Side-chain swaps in a nanobody against a Clostridioides mangenotii ferritin-like domain-containing protein

Target sequence: MYEEVYRNPIEQQNTINMIGESIISKEKHLQFFQWLIDHVMISELSPIPSLSLSQAKQVITLLEYIRDEELKHLVLLQNIYYRVTGSYSPLYEGVFYPPDNLVAGLENALMENLESVKKYRLIMNGLSSSSDRDTISSIISDELNHINLYNSLLTKFSNIDQITK

Starting nanobody, numbered sequentially along the chain: EVQLVESGGGLVQAGGSLRLSCAASGFIISTEMTTWYRQAPGKEREWVAAIFKSGRTDYADSVKGRFTISRDNSKNTVYLQMNSLKPEDTAVYYCNVLATGVGRKLRWYWGQGTQVTVSS

The two are predicted to dock like this:
């Protein structure tokens, strides 16, 4: 029975689609983290500012680390996409809408990060290149390490989750 | 608008050194991630090195320890210092920026490339 030959093209297309979805997710996360970096300082203009300059710098350093890691992952995923398809995935054309508040935005990003680990495992299983599989494995490791960074940010923002739009 | 211009390529003997420049105009280089790629004739484009917004750097295994990416913000330029060059480093080298444009949409910007040829 030749199910292997029949099913391989379908599995490759599913893997390509998941890489494309992951690229879009990284683009949206980049927009979110950059927005958040920009607005940590604006939140200090509220009637009850809660962060000292030193605390704000610590938060911005964490956010910049995560933003840089999202950029790294986006570039790595685009390189894999290019190697499999012969072209880069089109850039996301959607408009960024900031979340209603910081805590909700961070919680959503954490949830999406956890869901992405499952998707990366599926992508990894659909790739034939050992180098590309190693690249996806490194992204999975980074995502798992970033969970602690998200929890640290959520703890720091528990008293400023009232930032209005 | 945004432009990237590579320079500094040329012919060099194996074991030699070369420094590539990627001069940016239309944006501030330190606010974006800059990546070097290379492409040899008949081969796929290969990721080489990156410098992140924060100043952190990363390298492909094939160039680690030999290449150094750096940034001079006063000149709005990213450099790739290439030491201990090998014939397999022969390629056209491209700098690339994935930048957040107006409306927070990401866009790819590429330079036209600079040829590096390493002879034995």
């Amino acid at each position: 029975m030749y199910e292997e030959v029949y099913r391989n093209p379908i599995e490759q297309q599913n893997t390509i689609n998941m890489i494309g979805e992951s690229i879009i997710s990284k683009e949206k996360h980049l927009q979110f983290f950059q927005w958040l970096i920009d607005h940590v300082m604006i939140s200090e203009l509220s009637p009850i500012p809660s962060l000292s300059l030193s605390q704000a710098k610590q938060v911005i350093t964490l956010l910049e680390y995560i933003r840089d890691e999202e950029l790294k992952h986006l570039v790595l995923l685009q390189n894999i996409y290019y190697r499999v398809t012969g072209s880069y995935s089109p850039l996301y054309e959607g408009v960024f809408y900031p979340p209603d508040n910081l805590v909700a935005g961070l919680e959503n990003a954490l949830m999406e990060n956890l869901e992405s680990v499952k998707k990366y495992r599926l992508i990894m299983n659909g790739l034939s290149s050992s180098s590309d599989r190693d690249t996806i494995s490194s992204i999975i490791s980074d995502e798992l390490n970033h969970i602690n960074l998200y929890n640290s940010l959520l703890t720091k923002f528990s008293n400023i989750d009232q930032i209005t739009k | 608008e945004v432009q990237l211009v590579e320079s500094g390529g040329g012919l060099v003997q194996a074991g030699g050194s070369l420094r590539l420049s990627c001069a940016a105009s239309g944006f501030i280089i330190s606010t974006e991630m800059t990546t070097w790629y290379r492409q040899a004739p008949g081969k796929e484009r290969e990721w080489v090195a990156a410098i992140f917004k924060s100043g952190r750097t990363d390298y492909a295994d094939s160039v680690k320890g030999r290449f150094t990416i750096s940034r001079d913000n006063s000149k709005n330029t990213v450099y790739l210092q290439m030491n201990s060059l090998k014939p397999e480093d022969t390629a056209v080298y491209y700098c690339n920026v994935l930048a957040t444009g107006v409306g927070r949409k990401l866009r790819w910007y590429w330079g036209q490339g600079t040829q590096v040829t390493v002879s034995s």

All structures and outcomes here were computed by a prediction model, not measured, and real binding may differ.

The first candidate put tyrosine in place of the binder's Phe52, a CDR2 residue that lay against the target's Asp68 and Lys72. The result was a large predicted gain, and this became the incumbent, the design to beat. Tyr52 kept both partners, while the binder's Lys105 picked up contact with target Glu93. A hydroxyl may suit those charged neighbors, although no new hydrogen bond appeared at position 52.

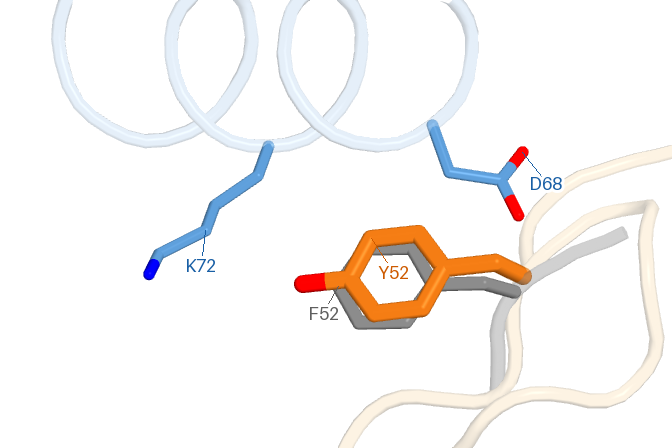
Tyrosine (new side chain, orange) in place of Phe52 (old, gray), with target Asp68 and Lys72 in blue. The close-ups each come from a single predicted structure, whose polar contacts are dashed; the text goes by what most predictions agree on, which may be fewer bonds.

Next came tyrosine in place of Leu106 in CDR3, which touched target Leu91. The predicted effect was negative. The ring reached target Glu27 and Leu74 too, hydrogen-bonding to Glu27, but the binder's framework residues Tyr37 and Trp110 lost packing against target Asn79 and Tyr88. Accommodating the ring may have shifted the binder.

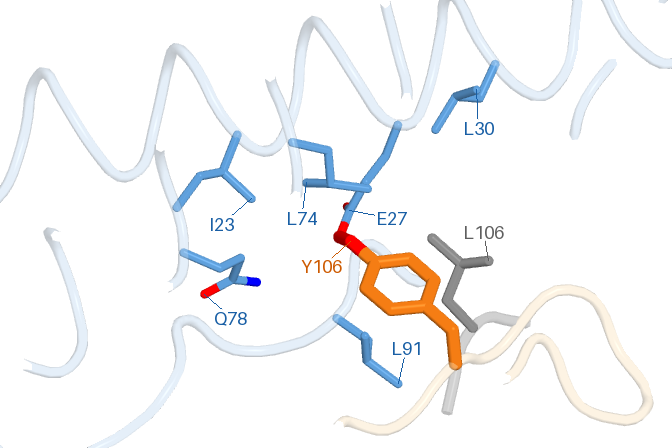
Tyrosine in place of Leu106, with target residues including Glu27, Leu74 and Leu91.

Valine in place of Tyr52 removed the ring resting on target Asp68 and Lys72. That brought a large predicted loss. The model could not place the binder reliably, perhaps because a short, branched side chain cannot cover the same surface.

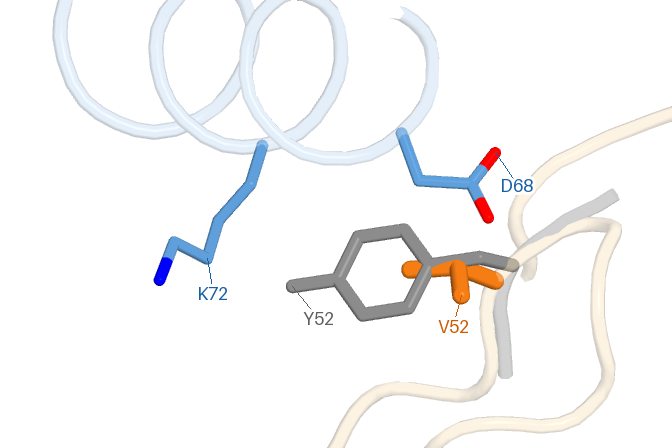
Valine in place of Tyr52, with target Asp68 and Lys72.

In CDR1, isoleucine was tried in place of Met33, which sat on target Leu71 and Val75. This candidate was less likely to bind, by the model. Ile33 kept both contacts and a few others formed elsewhere, but the hydrogen bond from binder Tyr37 to target Asn79 was among those lost. Branching near the backbone may fit this hydrophobic patch less comfortably than flexible methionine.

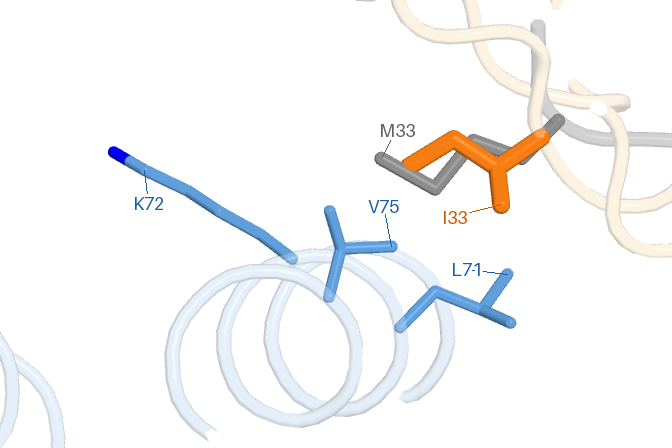
Isoleucine in place of Met33, with target Leu71, Lys72 and Val75.

Phenylalanine in place of Leu98 enlarged a CDR3 side chain that met target Leu74. The swap was expected to hurt. Phe98 added target Leu71 and Val75, while binder Lys105 lost touch with target Glu93. The contacts do not clearly explain the loss, but more hydrophobic contact was evidently not enough.

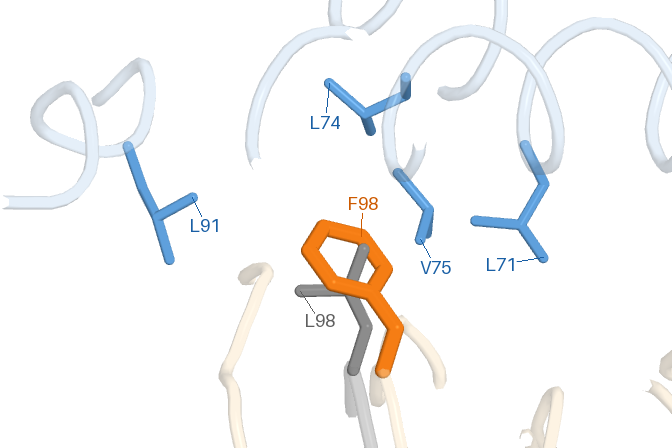
Phenylalanine in place of Leu98, with target Leu71, Leu74, Val75 and Leu91.

The binder's Ser54, in CDR2, hydrogen-bonded to target Asp68. Tyrosine in its place was predicted to be very harmful. No dependable binding arrangement emerged, which suggests that a hydroxyl carried on a long, bulky ring cannot do the job of one close to the backbone.

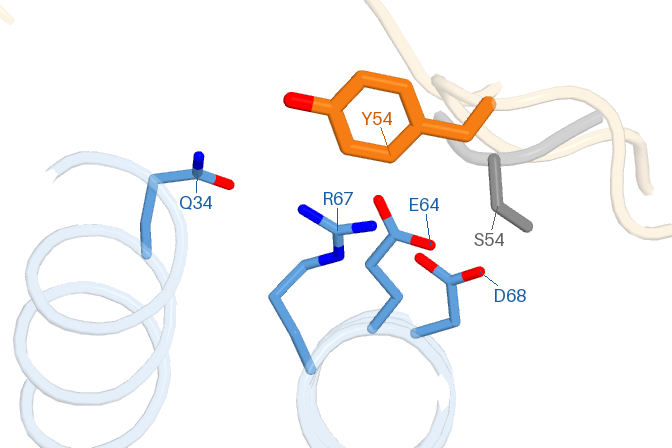
Tyrosine in place of Ser54, with target Gln34, Glu64, Arg67 and Asp68.

One candidate paired leucine in place of Met33, which touched target Leu71 and Val75, with methionine in place of Leu106, which touched target Leu91. The predicted effect was about neutral, and the incumbent stayed. Leu33 held only Leu71, whereas Met106 added target Glu27 and Leu30. Both conservative swaps may have been tolerated, or one may have offset the other.

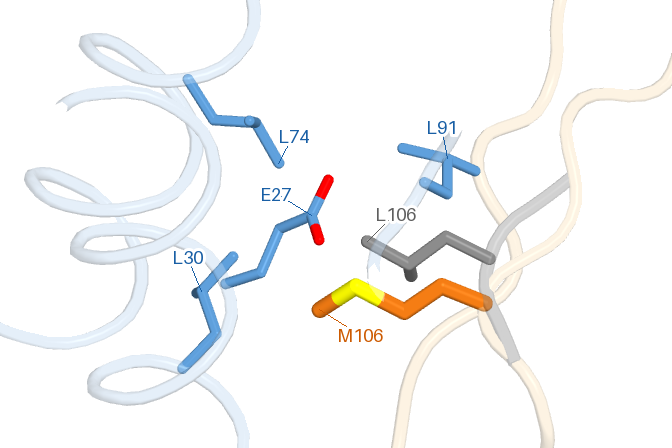
Methionine in place of Leu106, with target Glu27, Leu30, Leu74 and Leu91.

Threonine in place of Ser54, the hydrogen-bond partner of target Asp68, was then combined with leucine in place of Arg104 in CDR3. That arginine had formed a salt bridge with target Asp38 in the starting design, but in the incumbent it only grazed target Gln31. The pair gave a predicted gain and was carried forward. Thr54 hydrogen-bonded to Asp68 through both side chain and backbone, and packed against it and target Glu64. Leu104 nestled among target Gln31, Gln34, Trp35 and Phe96, with a backbone hydrogen bond to Gln31. Threonine adds a methyl while keeping the hydroxyl, and leucine plausibly suits the aromatic patch, but neither swap could be credited separately.

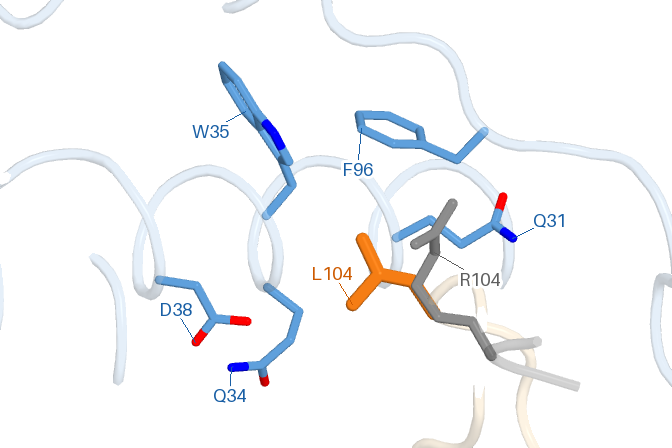
Leucine in place of Arg104, with target Gln31, Gln34, Trp35, Asp38 and Phe96.

Proline went in place of Val102, a CDR3 residue with no consistent target contact. It was predicted to be harmless but no improvement, so it was not kept. Pro102 also stayed off the target, and the loop apparently tolerated a stiffer backbone there.

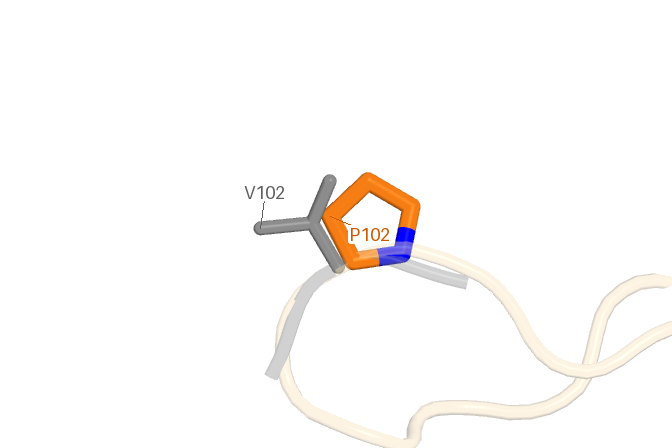
Proline in place of Val102, with no target residue near enough to draw.

Serine was tried both in place of Asp58 in CDR2, which brushed target Lys72, and in place of Gly103 in CDR3, which brushed target Gln31 and Phe96. The candidate was much less likely to bind, by the model. Neither serine made a lasting contact, and binder Leu98 lost the contact with target Leu71 that it had in the incumbent. Such small changes explain little, though losing a negative charge near Lys72 or glycine's flexibility could have mattered.

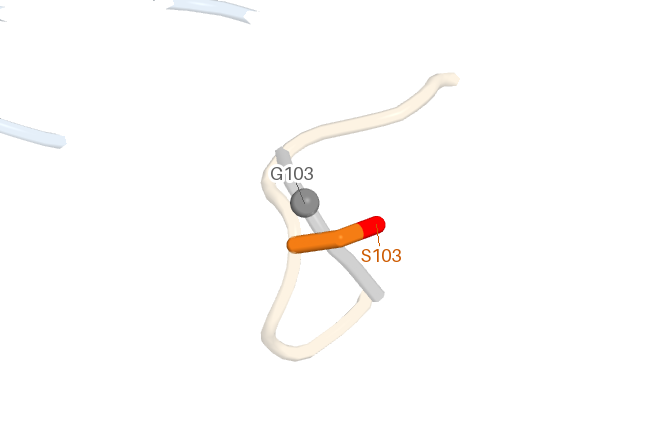
Serine in place of Gly103, with no target residue near enough to draw.

By this stage the binder's Leu106 only skimmed target Glu27, Leu30, Leu74 and Leu91. Asparagine in its place produced a large predicted loss. Asn106 found no steady partner, and binder Thr54, Leu98 and Leu104 each lost an interaction. Even a lightly touching leucine may help seat the loop on this mostly hydrophobic surface in a way a polar amide cannot.

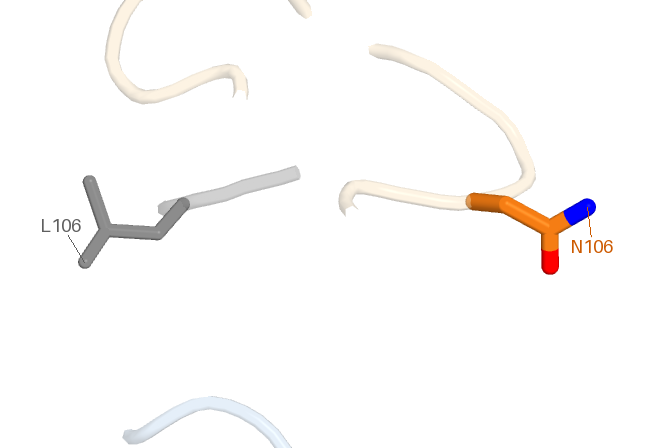
Asparagine in place of Leu106, with the old binder laid onto the new pose and no target residue near enough to draw.

Histidine in place of Gly103, which lightly touched target Gln31 and Phe96, came with valine in place of Arg107, a CDR3 residue at the edge of target Leu91. The predicted effect was roughly nil, leaving the incumbent unchanged. His103 grazed Gln31, Val107 grazed Leu91, and binder Lys105 formed a salt bridge with target Glu93. Glycine therefore seemed not to be essential at 103, which cast some suspicion on the earlier Asp58 swap.

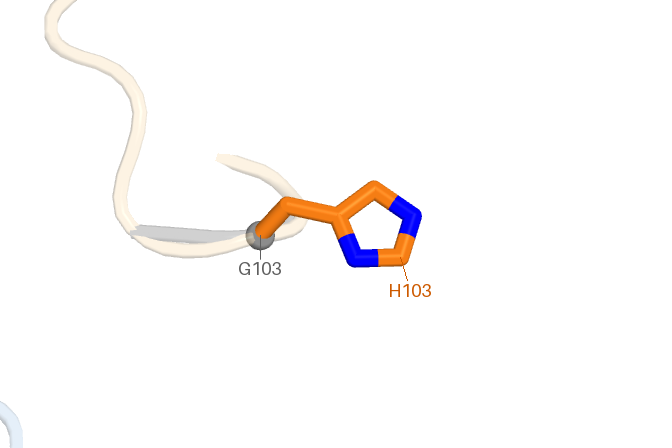
Histidine in place of Gly103, with no target residue near enough to draw.

The binder's Lys53, in CDR2, leaned on target Arg67 and Leu71 despite sharing the arginine's positive charge. Histidine in its place was paired with asparagine in place of Leu104, the occupant of the patch around target Trp35 and Phe96. Together they were expected to hurt badly. His53 kept its packing and hydrogen-bonded to Arg67, but Asn104 retained only the backbone bond to target Gln31. The lost hydrophobic packing was the likelier cause, although the swaps were not separated.

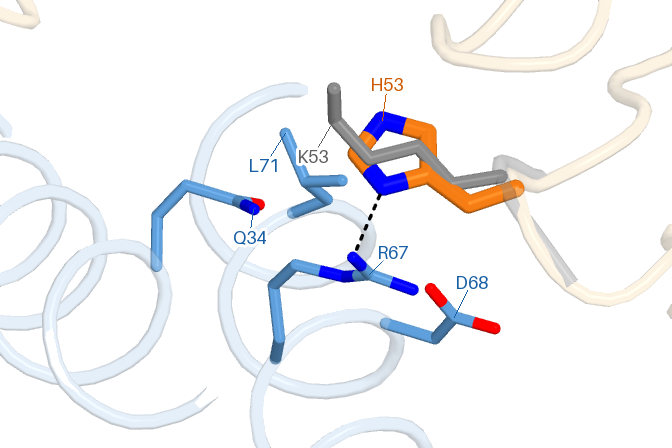
Histidine in place of Lys53, with target Gln34, Arg67, Asp68 and Leu71.

Proline in place of Leu106 again changed the residue lying loosely by target Glu27, Leu30, Leu74 and Leu91. The predicted effect was strongly negative. Pro106 packed against Leu91, but binder Thr54 lost its backbone bond and packing with target Asp68, and binder Asp58 came near both target Lys72 and the like-charged Glu69. Proline's constrained backbone may have reshaped CDR3 and tilted the whole binder.

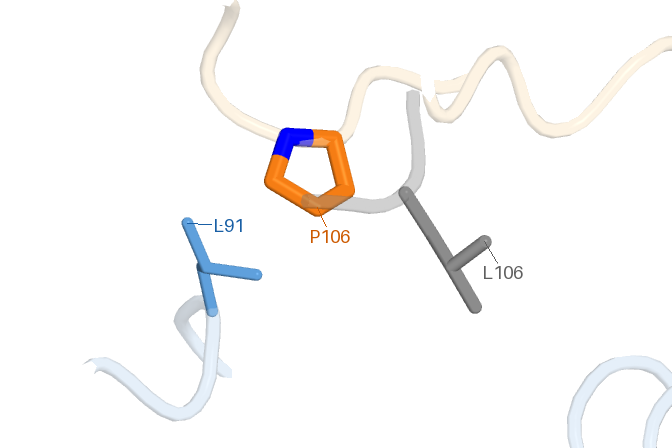
Proline in place of Leu106, with target Leu91 and the old binder laid onto the new pose.

Another candidate combined asparagine in place of Asp58, marginally in contact with target Lys72, and isoleucine in place of Gly103, marginally in contact with target Gln31 and Phe96. This was a large predicted loss. There was no trustworthy model of the complex to inspect. Both candidates lacking Asp58 had fared badly, hinting that its charge mattered, but both had also changed position 103.

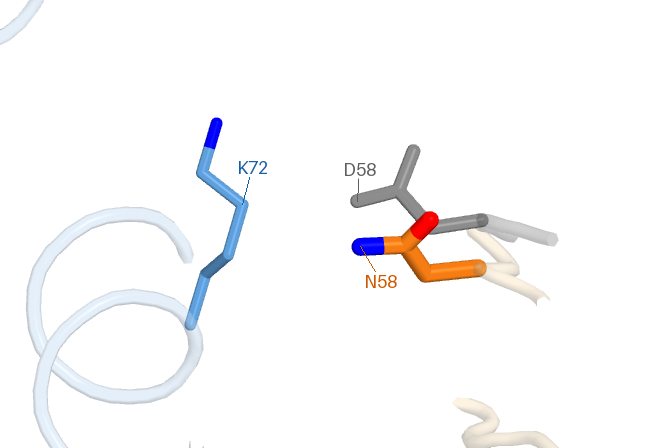
Asparagine in place of Asp58, with target Lys72.

Histidine in place of Tyr52 set a different ring in the position that contacted target Asp68 and Lys72. It was predicted to be severely harmful. The model settled on no convincing placement, so the smaller, more polar ring probably could not supply the packing of tyrosine or phenylalanine.

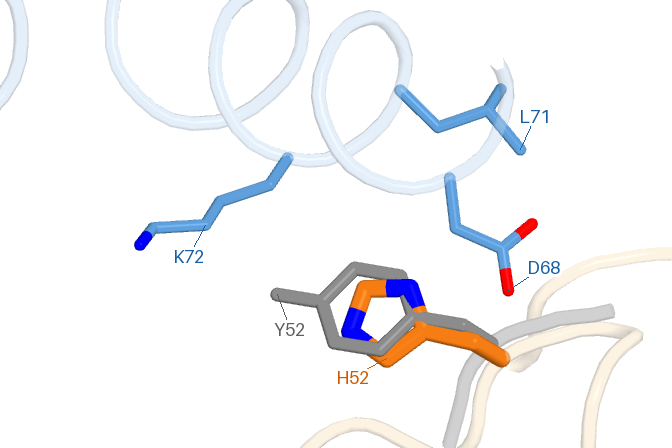
Histidine in place of Tyr52, laid onto the earlier design's pose, with target Asp68, Leu71 and Lys72.

The best design overall carried tyrosine in place of Phe52, threonine in place of Ser54 and leucine in place of Arg104. It was a large predicted gain over the start, with a confidently modelled interface.

Final sequence: EVQLVESGGGLVQAGGSLRLSCAASGFIISTEMTTWYRQAPGKEREWVAAIYKTGRTDYADSVKGRFTISRDNSKNTVYLQMNSLKPEDTAVYYCNVLATGVGLKLRWYWGQGTQVTVSS

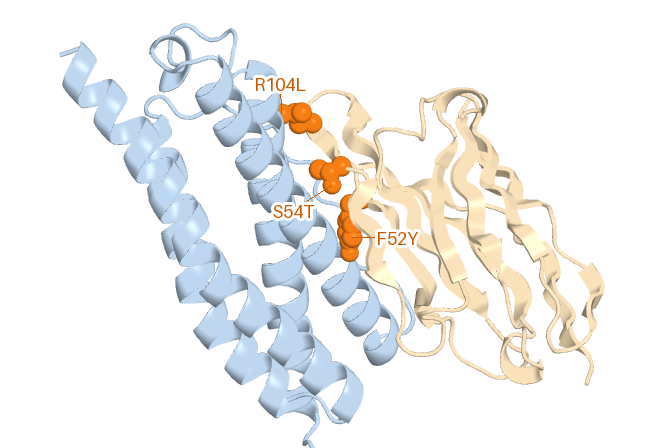
The final complex, with the target pale blue, the binder pale orange and the side chains that differ from the start as orange spheres.

Against this target, the predictions favored a six-membered aromatic ring at binder position 52, best of all tyrosine, over target Asp68 and Lys72. They also favored a small hydroxyl side chain at 54 to bond with Asp68 and leucine at 104 against target Trp35 and Phe96, though Thr54 and Leu104 were only introduced together. Flexible aliphatic side chains suited the target's leucine-rich surface: binder Met33 on Leu71 and Val75, binder Leu98 on Leu71 and Leu74, and leucine or possibly methionine at 106. The modelled interface also retained binder Tyr37 bonded to target Asn79, binder Arg56 salt-bridged to target Glu69, and binder Trp108 and Trp110 on target Gln78, Leu91 and Tyr88, none of them tested by a swap.

On the binder, the predictions argued against valine or histidine at 52, isoleucine at 33, aromatic bulk at 54, 98 or 106, and asparagine or proline at 106. Less certainly, they discouraged a polar residue at 104 and the removal of Asp58. Positions 102 and 107 looked tolerant, and adding contacts at one position often failed to bring a predicted gain when others were lost elsewhere.